The target is integrin alpha-8 from Trichonephila clavata.

Target sequence, possibly a single domain: MVLVRKWSSSRGFEFWLLVGAPKAQTEQPGVEQGGAVYRCSIDSPNMCQMIPFDTSGPGQINLRGKKENMDDKSHQWFGATVHSSGENGAIVACAPRYVSYSSNLKRRDPVGTCWVVRGTFQNFQEYAPCRTGKLFSKFFIP

Starting nanobody, numbered sequentially rather than by an antibody scheme: DVQLQASGGGSVQAGGSLRLSCVASQNINSFFMMGWYRQVPGSQRERVALITPRGAYYAGSVEGRFTISRDNAKNSIYLQMNNLKPEDSAVYYCRAPSFPSYWGQGTQVTVSS

A model of the two together, with the target as the first chain:
Amino acid sequence: MVLVRKWSSSRGFEFWLLVGAPKAQTEQPGVEQGGAVYRCSIDSPNMCQMIPFDTSGPGQINLRGKKENMDDKSHQWFGATVHSSGENGAIVACAPRYVSYSSNLKRRDPVGTCWVVRGTFQNFQEYAPCRTGKLFSKFFIP
Amino acid sequence: DVQLQASGGGSVQAGGSLRLSCVASQNINSFFMMGWYRQVPGSQRERVALITPRGAYYAGSVEGRFTISRDNAKNSIYLQMNNLKPEDSAVYYCRAPSFPSYWGQGTQVTVSS
Repeated sequence: MVLVRKWSSSRGFEFWLLVGAPKAQTEQPGVEQGGAVYRCSIDSPNMCQMIPFDTSGPGQINLRGKKENMDDKSHQWFGATVHSSGENGAIVACAPRYVSYSSNLKRRDPVGTCWVVRGTFQNFQEYAPCRTGKLFSKFFIP
Repeated sequence: DVQLQASGGGSVQAGGSLRLSCVASQNINSFFMMGWYRQVPGSQRERVALITPRGAYYAGSVEGRFTISRDNAKNSIYLQMNNLKPEDSAVYYCRAPSFPSYWGQGTQVTVSS
């Protein structure tokens, strides 16, 4: 569990408890027990909301007219790692068992991935520096 | 304790439209996400639509035909279902992804050919 402090001009400081649940069901299509991170109010710790870091099923690519998965998010353990970089800082959560497929889909790469949120839980971005694929191939192919 | 009640289901011919409503017992302004789900007997519930701060997400089978919307002033979310097909027949549920999980009563949608 991680305690975080957020400032906003409309509400002042707020305190949230972040809870990683790496085996949680998320109802992402085609994902079994992908894991989640919940935000709980200190004042009402039995009311926790899932943080929408990643709400999508597996990435899809058309290959020879057939849709194929580009990754595997099942049992990826998202929320196994949760960190905060301080007051109003980024919140990082990782899925250490996330699998990416190679560009020809013949190899499973257990590379892991992380998601970052900035601000007041609005700006979400994935960071997967070891992933290879069409969207990221230019950063990882020498 | 948030209670969610789905309504607006019914029987309709293929190609028809329905609008589902989901009313919460409490203020929904603070929820990140709200969603519509459906279940055919003997199957797991499937996410049909989700509305988040980043936008709306849809199952591939309904994209372009269904629209989720949210009205915080009325503590409600809606699912506009157009061009309905027999395979859309199911019990439809609404909820906010949360811990602990809360499911309301669903509303039956039946689409005949």

All structures and mutation effects here come from comparing computed models, not from measurements.

## Step 1: M33I and P97F

The starting design is the first template. Its Met33 in CDR1 packs against target Met50 and Pro52, and Pro97 in CDR3 shares a backbone hydrogen bond with that same Met50. What do M33I and P97F do together?

Result: Predicted affinity is far lower, and the template stays. No reliable pose emerges, so neither mutation can be singled out.

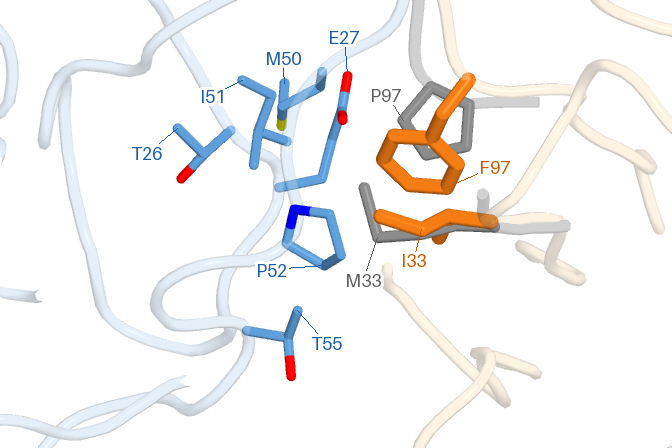
M33I and P97F overlaid on the earlier pose near target Met50 and Pro52, with old side chains gray, new ones orange and target residues blue. The close-ups each come from a single predicted structure, whose polar contacts are dashed; some don't hold up in repeat predictions, and the text doesn't count them.

## Step 2: F31R

Phe31 in CDR1 rests against target Gln49. How does the charged side chain of F31R compare?

Result: Computed binding is essentially unchanged, so Phe31 remains. Arginine makes the same contact, suggesting that an aromatic ring is not required.

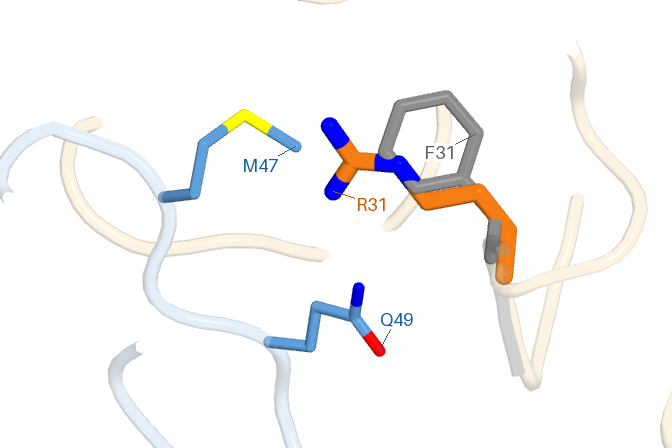
F31R beside target Met47 and Gln49.

## Step 3: L50N and R54W

In CDR2, Leu50 packs against target Thr55, while Arg54 hydrogen-bonds to the backbone of target Pro52 and Phe53 and leans on Phe124. What follows from L50N with R54W?

Result: The pair is predicted to destabilize the complex severely and is dropped. The model cannot place the nanobody with confidence, leaving the cause unresolved.

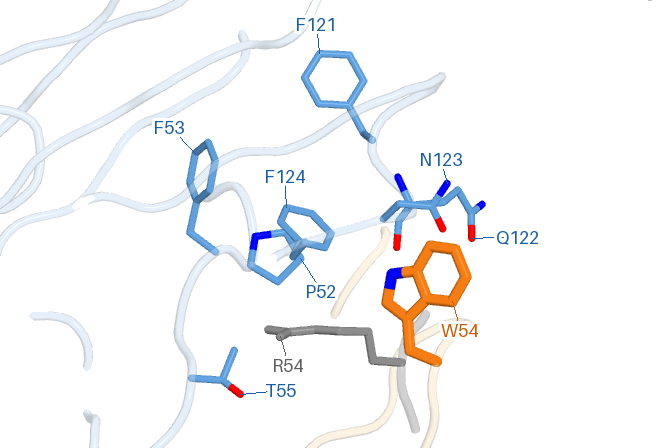
R54W overlaid on the earlier pose near target Pro52, Phe53 and Phe124.

## Step 4: S30H and F32L

In CDR1, Ser30 and Phe32 both hydrogen-bond through their backbones to target Gln49, and Phe32 packs against target Arg39, Gln49, Ile51, Pro52 and Phe121. How do S30H and F32L fare?

Result: Predicted affinity is higher, and this variant becomes the template. His30 keeps its bond, adds a backbone bond to target Arg39 and packs against target Arg11. Leu32 gives up only the Gln49 contacts. Binder Thr52 and Pro53 now reach target Pro52 and Gln122, respectively. The broader contact may explain the gain, though the mutations' shares are unknown.

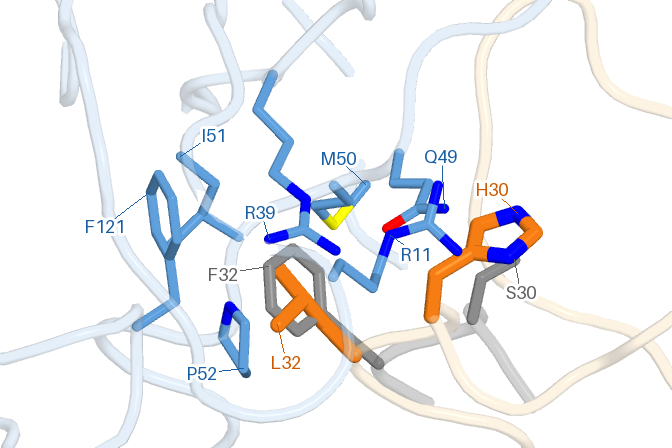
S30H and F32L among target Arg11, Arg39, Gln49, Ile51 and Pro52.

## Step 5: F99L

Phe99 in CDR3 packs against target Tyr38 and pairs backbones with target Cys48. Does F99L make a difference?

Result: Predicted affinity holds level, and the template keeps Phe99. Leucine preserves both contacts, so a sizeable aliphatic group can apparently replace the ring.

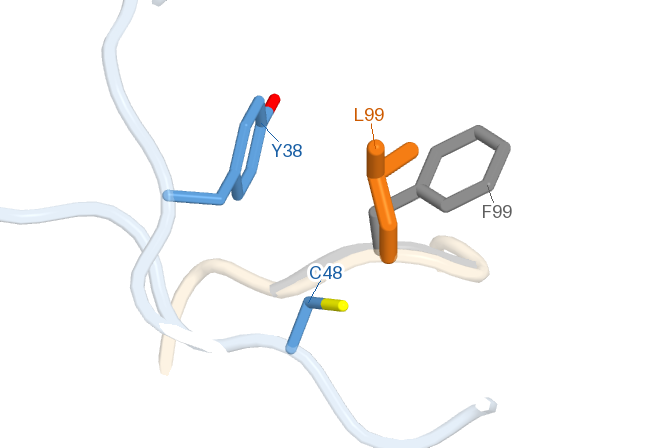
F99L beside target Tyr38 and Cys48.

## Step 6: P53G and P97G

Pro53 in CDR2 touches target Gln122, and Pro97 both packs against target Met50 and bonds to its backbone. What happens when P53G and P97G remove both rings?

Result: Computed binding goes down, and the pair is set aside. Gly53 only grazes the target and Gly97 has no stable contact, although binder Ser98 and Pro100 find new ones along target Met47 to Met50. Glycine is far more flexible than proline, so either loop may have loosened.

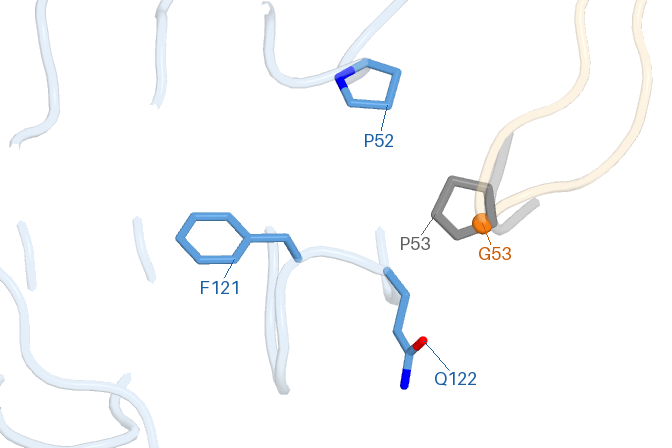
P53G near target Pro52, Phe121 and Gln122.

## Step 7: R95G

Arg95 in CDR3 forms a salt bridge with target Glu27. What is the effect of R95G?

Result: The mutation is expected to reduce affinity, so Arg95 stays. The bridge disappears, as does binder Pro97's backbone bond, while binder Arg54 gains contact with target Trp115. The charge pair may help hold CDR3 in position.

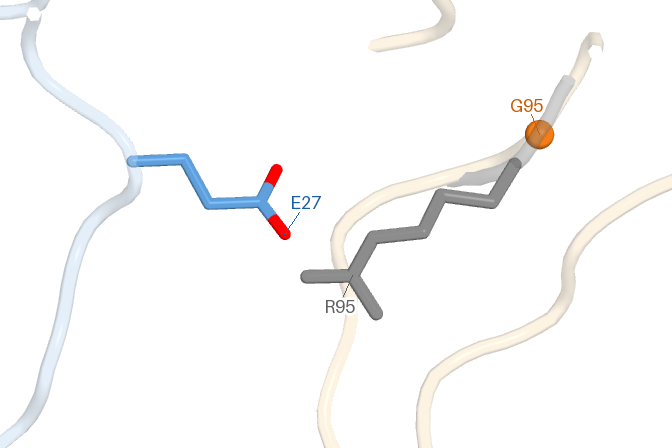
R95G opposite target Glu27.

## Step 8: P53G

The template's Pro53 still rests on target Gln122. What does P53G do alone?

Result: It is predicted to stabilize the complex and joins the template. Gly53 makes no lasting contact and binder Thr52 leaves target Pro52, but binder Arg54 regains a hydrogen bond to that proline's backbone. A freer loop may let the arginine settle. This also points to P97G as the liability in step 6.

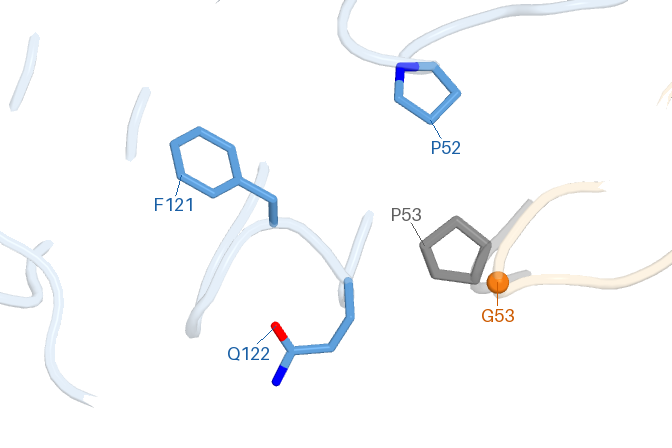
P53G alone, with target Pro52, Phe121 and Gln122.

## Step 9: F99V

Binder Phe99 lies against target Tyr38 and bonds to the Cys48 backbone. How does the smaller, beta-branched residue of F99V perform?

Result: Predicted affinity is lower, and Phe99 is retained. Valine keeps both contacts and framework Tyr37 gains a hydrogen bond to target Glu27, but binder Pro97 stops packing against target Met50. Since leucine was tolerated, valine may be too short or branch too near the backbone.

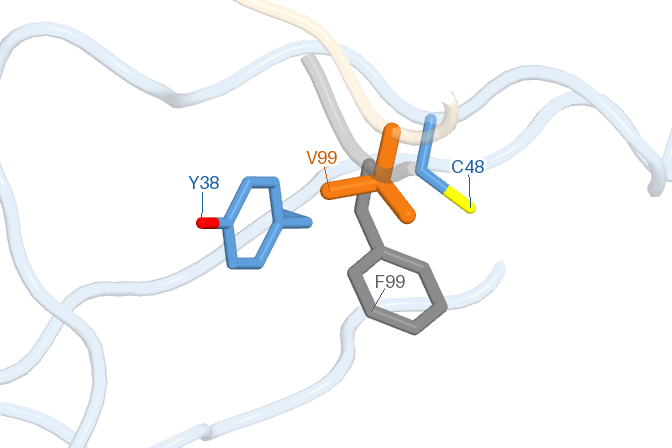
F99V beside target Tyr38 and Cys48.

## Step 10: P97E and F99L

Binder Pro97 sits on target Met50, and binder Phe99 on target Tyr38 and Cys48. What comes of combining P97E and F99L?

Result: Computed binding goes down sharply, and the template stands. Leu99 keeps its contacts, but Glu97 leaves target Met50 and lies near the like-charged target Glu27. Framework Arg47 switches to a salt bridge with Glu27, and both it and binder Leu50 lose target Thr55. F99L was neutral on an earlier template, so the acid is the likely cause.

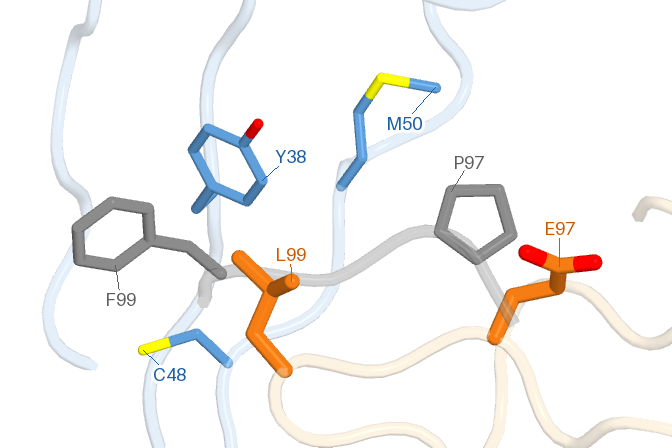
P97E and F99L with target Tyr38, Cys48 and Met50.

## Step 11: M33V

Binder Met33 spans target Met50 and Pro52. Where does M33V lead?

Result: Predicted affinity is lower, so methionine stays. Val33 reaches only target Pro52, and binder Arg54 loses its bond to target Phe53. Covering both nonpolar residues seems to take a longer side chain.

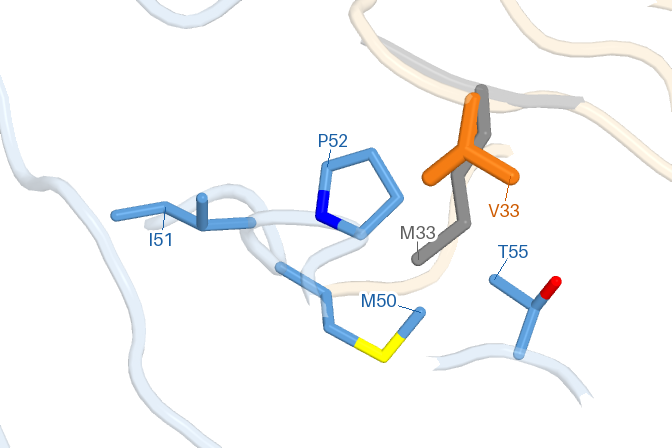
M33V near target Met50 and Pro52.

## Step 12: S98T

Ser98 in CDR3 only brushes target Tyr38, Cys48, Gln49 and Met50. What does the extra methyl group of S98T bring?

Result: It is expected to reduce affinity and is not kept. Thr98 packs against target Met47 and Gln49, and binder Leu32 and Tyr37 gain hydrogen bonds, so the contacts do not explain the loss.

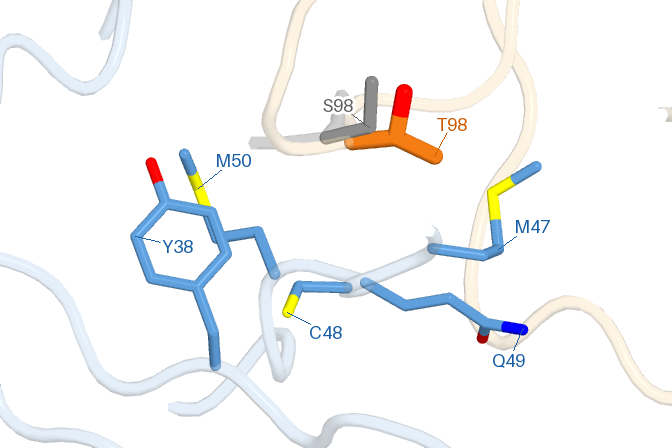
S98T alongside target Tyr38 and Met47 to Met50.

## Step 13: R54M and S98T

Binder Arg54 bonds to the backbone of target Pro52 and Phe53 and packs against Phe124, while binder Ser98 skims the surface. How does R54M with S98T compare?

Result: The pair is predicted to destabilize the complex, leaving the template in place. Met54 packs against target Asn123 and Phe124 without arginine's hydrogen bonds. Thr98 touches target Met47, and binder Pro97 loses its packing. S98T was unfavorable alone, so R54M need not be responsible.

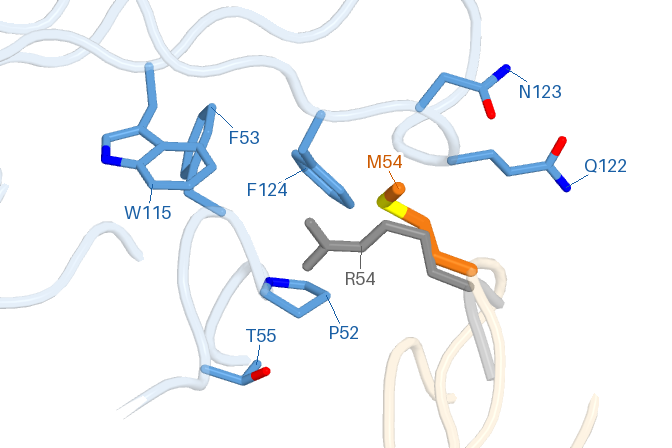
R54M near target Pro52, Phe53, Asn123 and Phe124.

## Step 14: L50Y and R54M

Binder Leu50 rests on target Thr55, and binder Arg54 engages target Pro52, Phe53 and Phe124. What if L50Y accompanies R54M?

Result: Computed binding stays about the same, and neither is adopted. Tyr50 both packs against and hydrogen-bonds to target Thr55, Met54 again meets target Asn123 and Phe124, and binder Met33 shifts from target Met50 to Thr55. The new contacts may offset the lost arginine bonds, or both mutations may matter little.

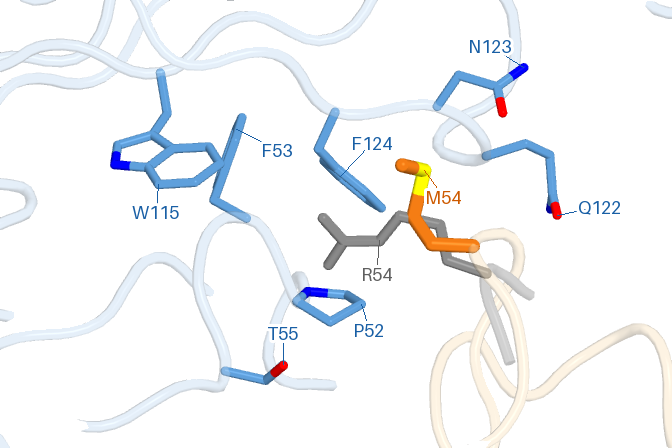
R54M, from the variant with L50Y, near target Thr55, Asn123 and Phe124.

## Step 15: M33V and S98Y

Binder Met33 covers target Met50 and Pro52, and binder Ser98 makes only glancing contact. How do M33V and S98Y act together?

Result: Predicted affinity is much lower, and both are discarded. Val33 touches only target Pro52, and Tyr98 packs against target Cys48. Binder Pro97 loses target Met50 entirely, and binder Arg54 loses its bond to target Pro52. The drop exceeds that of M33V alone, suggesting that the bulky tyrosine displaces CDR3.

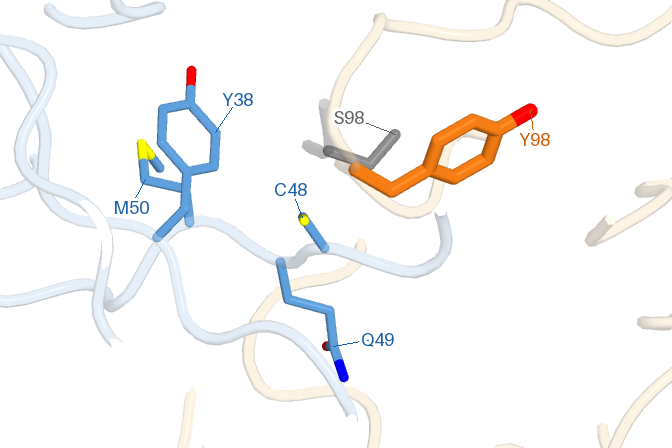
S98Y near target Tyr38, Cys48, Gln49 and Met50.

## What this target wants

The best design carries S30H, F32L and P53G, with a confidently modelled interface and far higher predicted affinity than the start.

Final sequence: DVQLQASGGGSVQAGGSLRLSCVASQNINHFLMMGWYRQVPGSQRERVALITGRGAYYAGSVEGRFTISRDNAKNSIYLQMNNLKPEDSAVYYCRAPSFPSYWGQGTQVTVSS

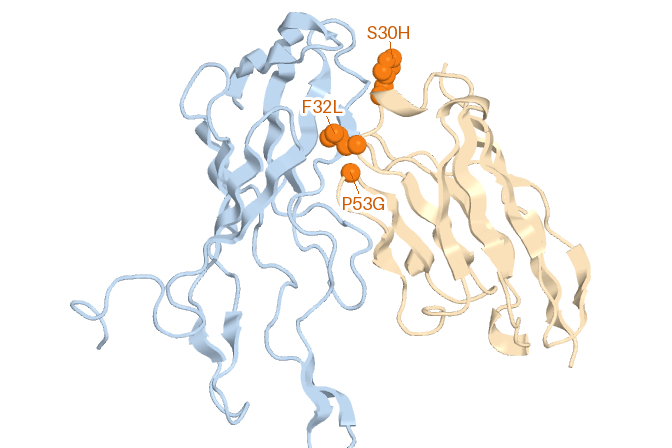
The final complex, with the target pale blue, the binder pale orange and the mutated side chains as orange spheres.

The predictions favor a binder that follows the target from Cys48 to Thr55, combining backbone hydrogen bonds with nonpolar packing. In CDR1, they favor His30 and Leu32 as a pair, with long, flexible Met33 across target Met50 and Pro52. Binder position 31 accepts phenylalanine or arginine.

In CDR2, they favor glycine at 53 beside Arg54, which bonds to the target backbone, though Tyr50 with Met54 does about as well as Leu50 with Arg54. In CDR3, they favor positively charged Arg95 facing target Glu27, Pro97 on target Met50, a small serine at 98, and phenylalanine or leucine at 99 against target Tyr38.

The models argue against an acid near target Glu27, glycine at binder positions 95 or 97, valine at 33 or 99, added bulk at 98, and the pairs M33I with P97F and L50N with R54W.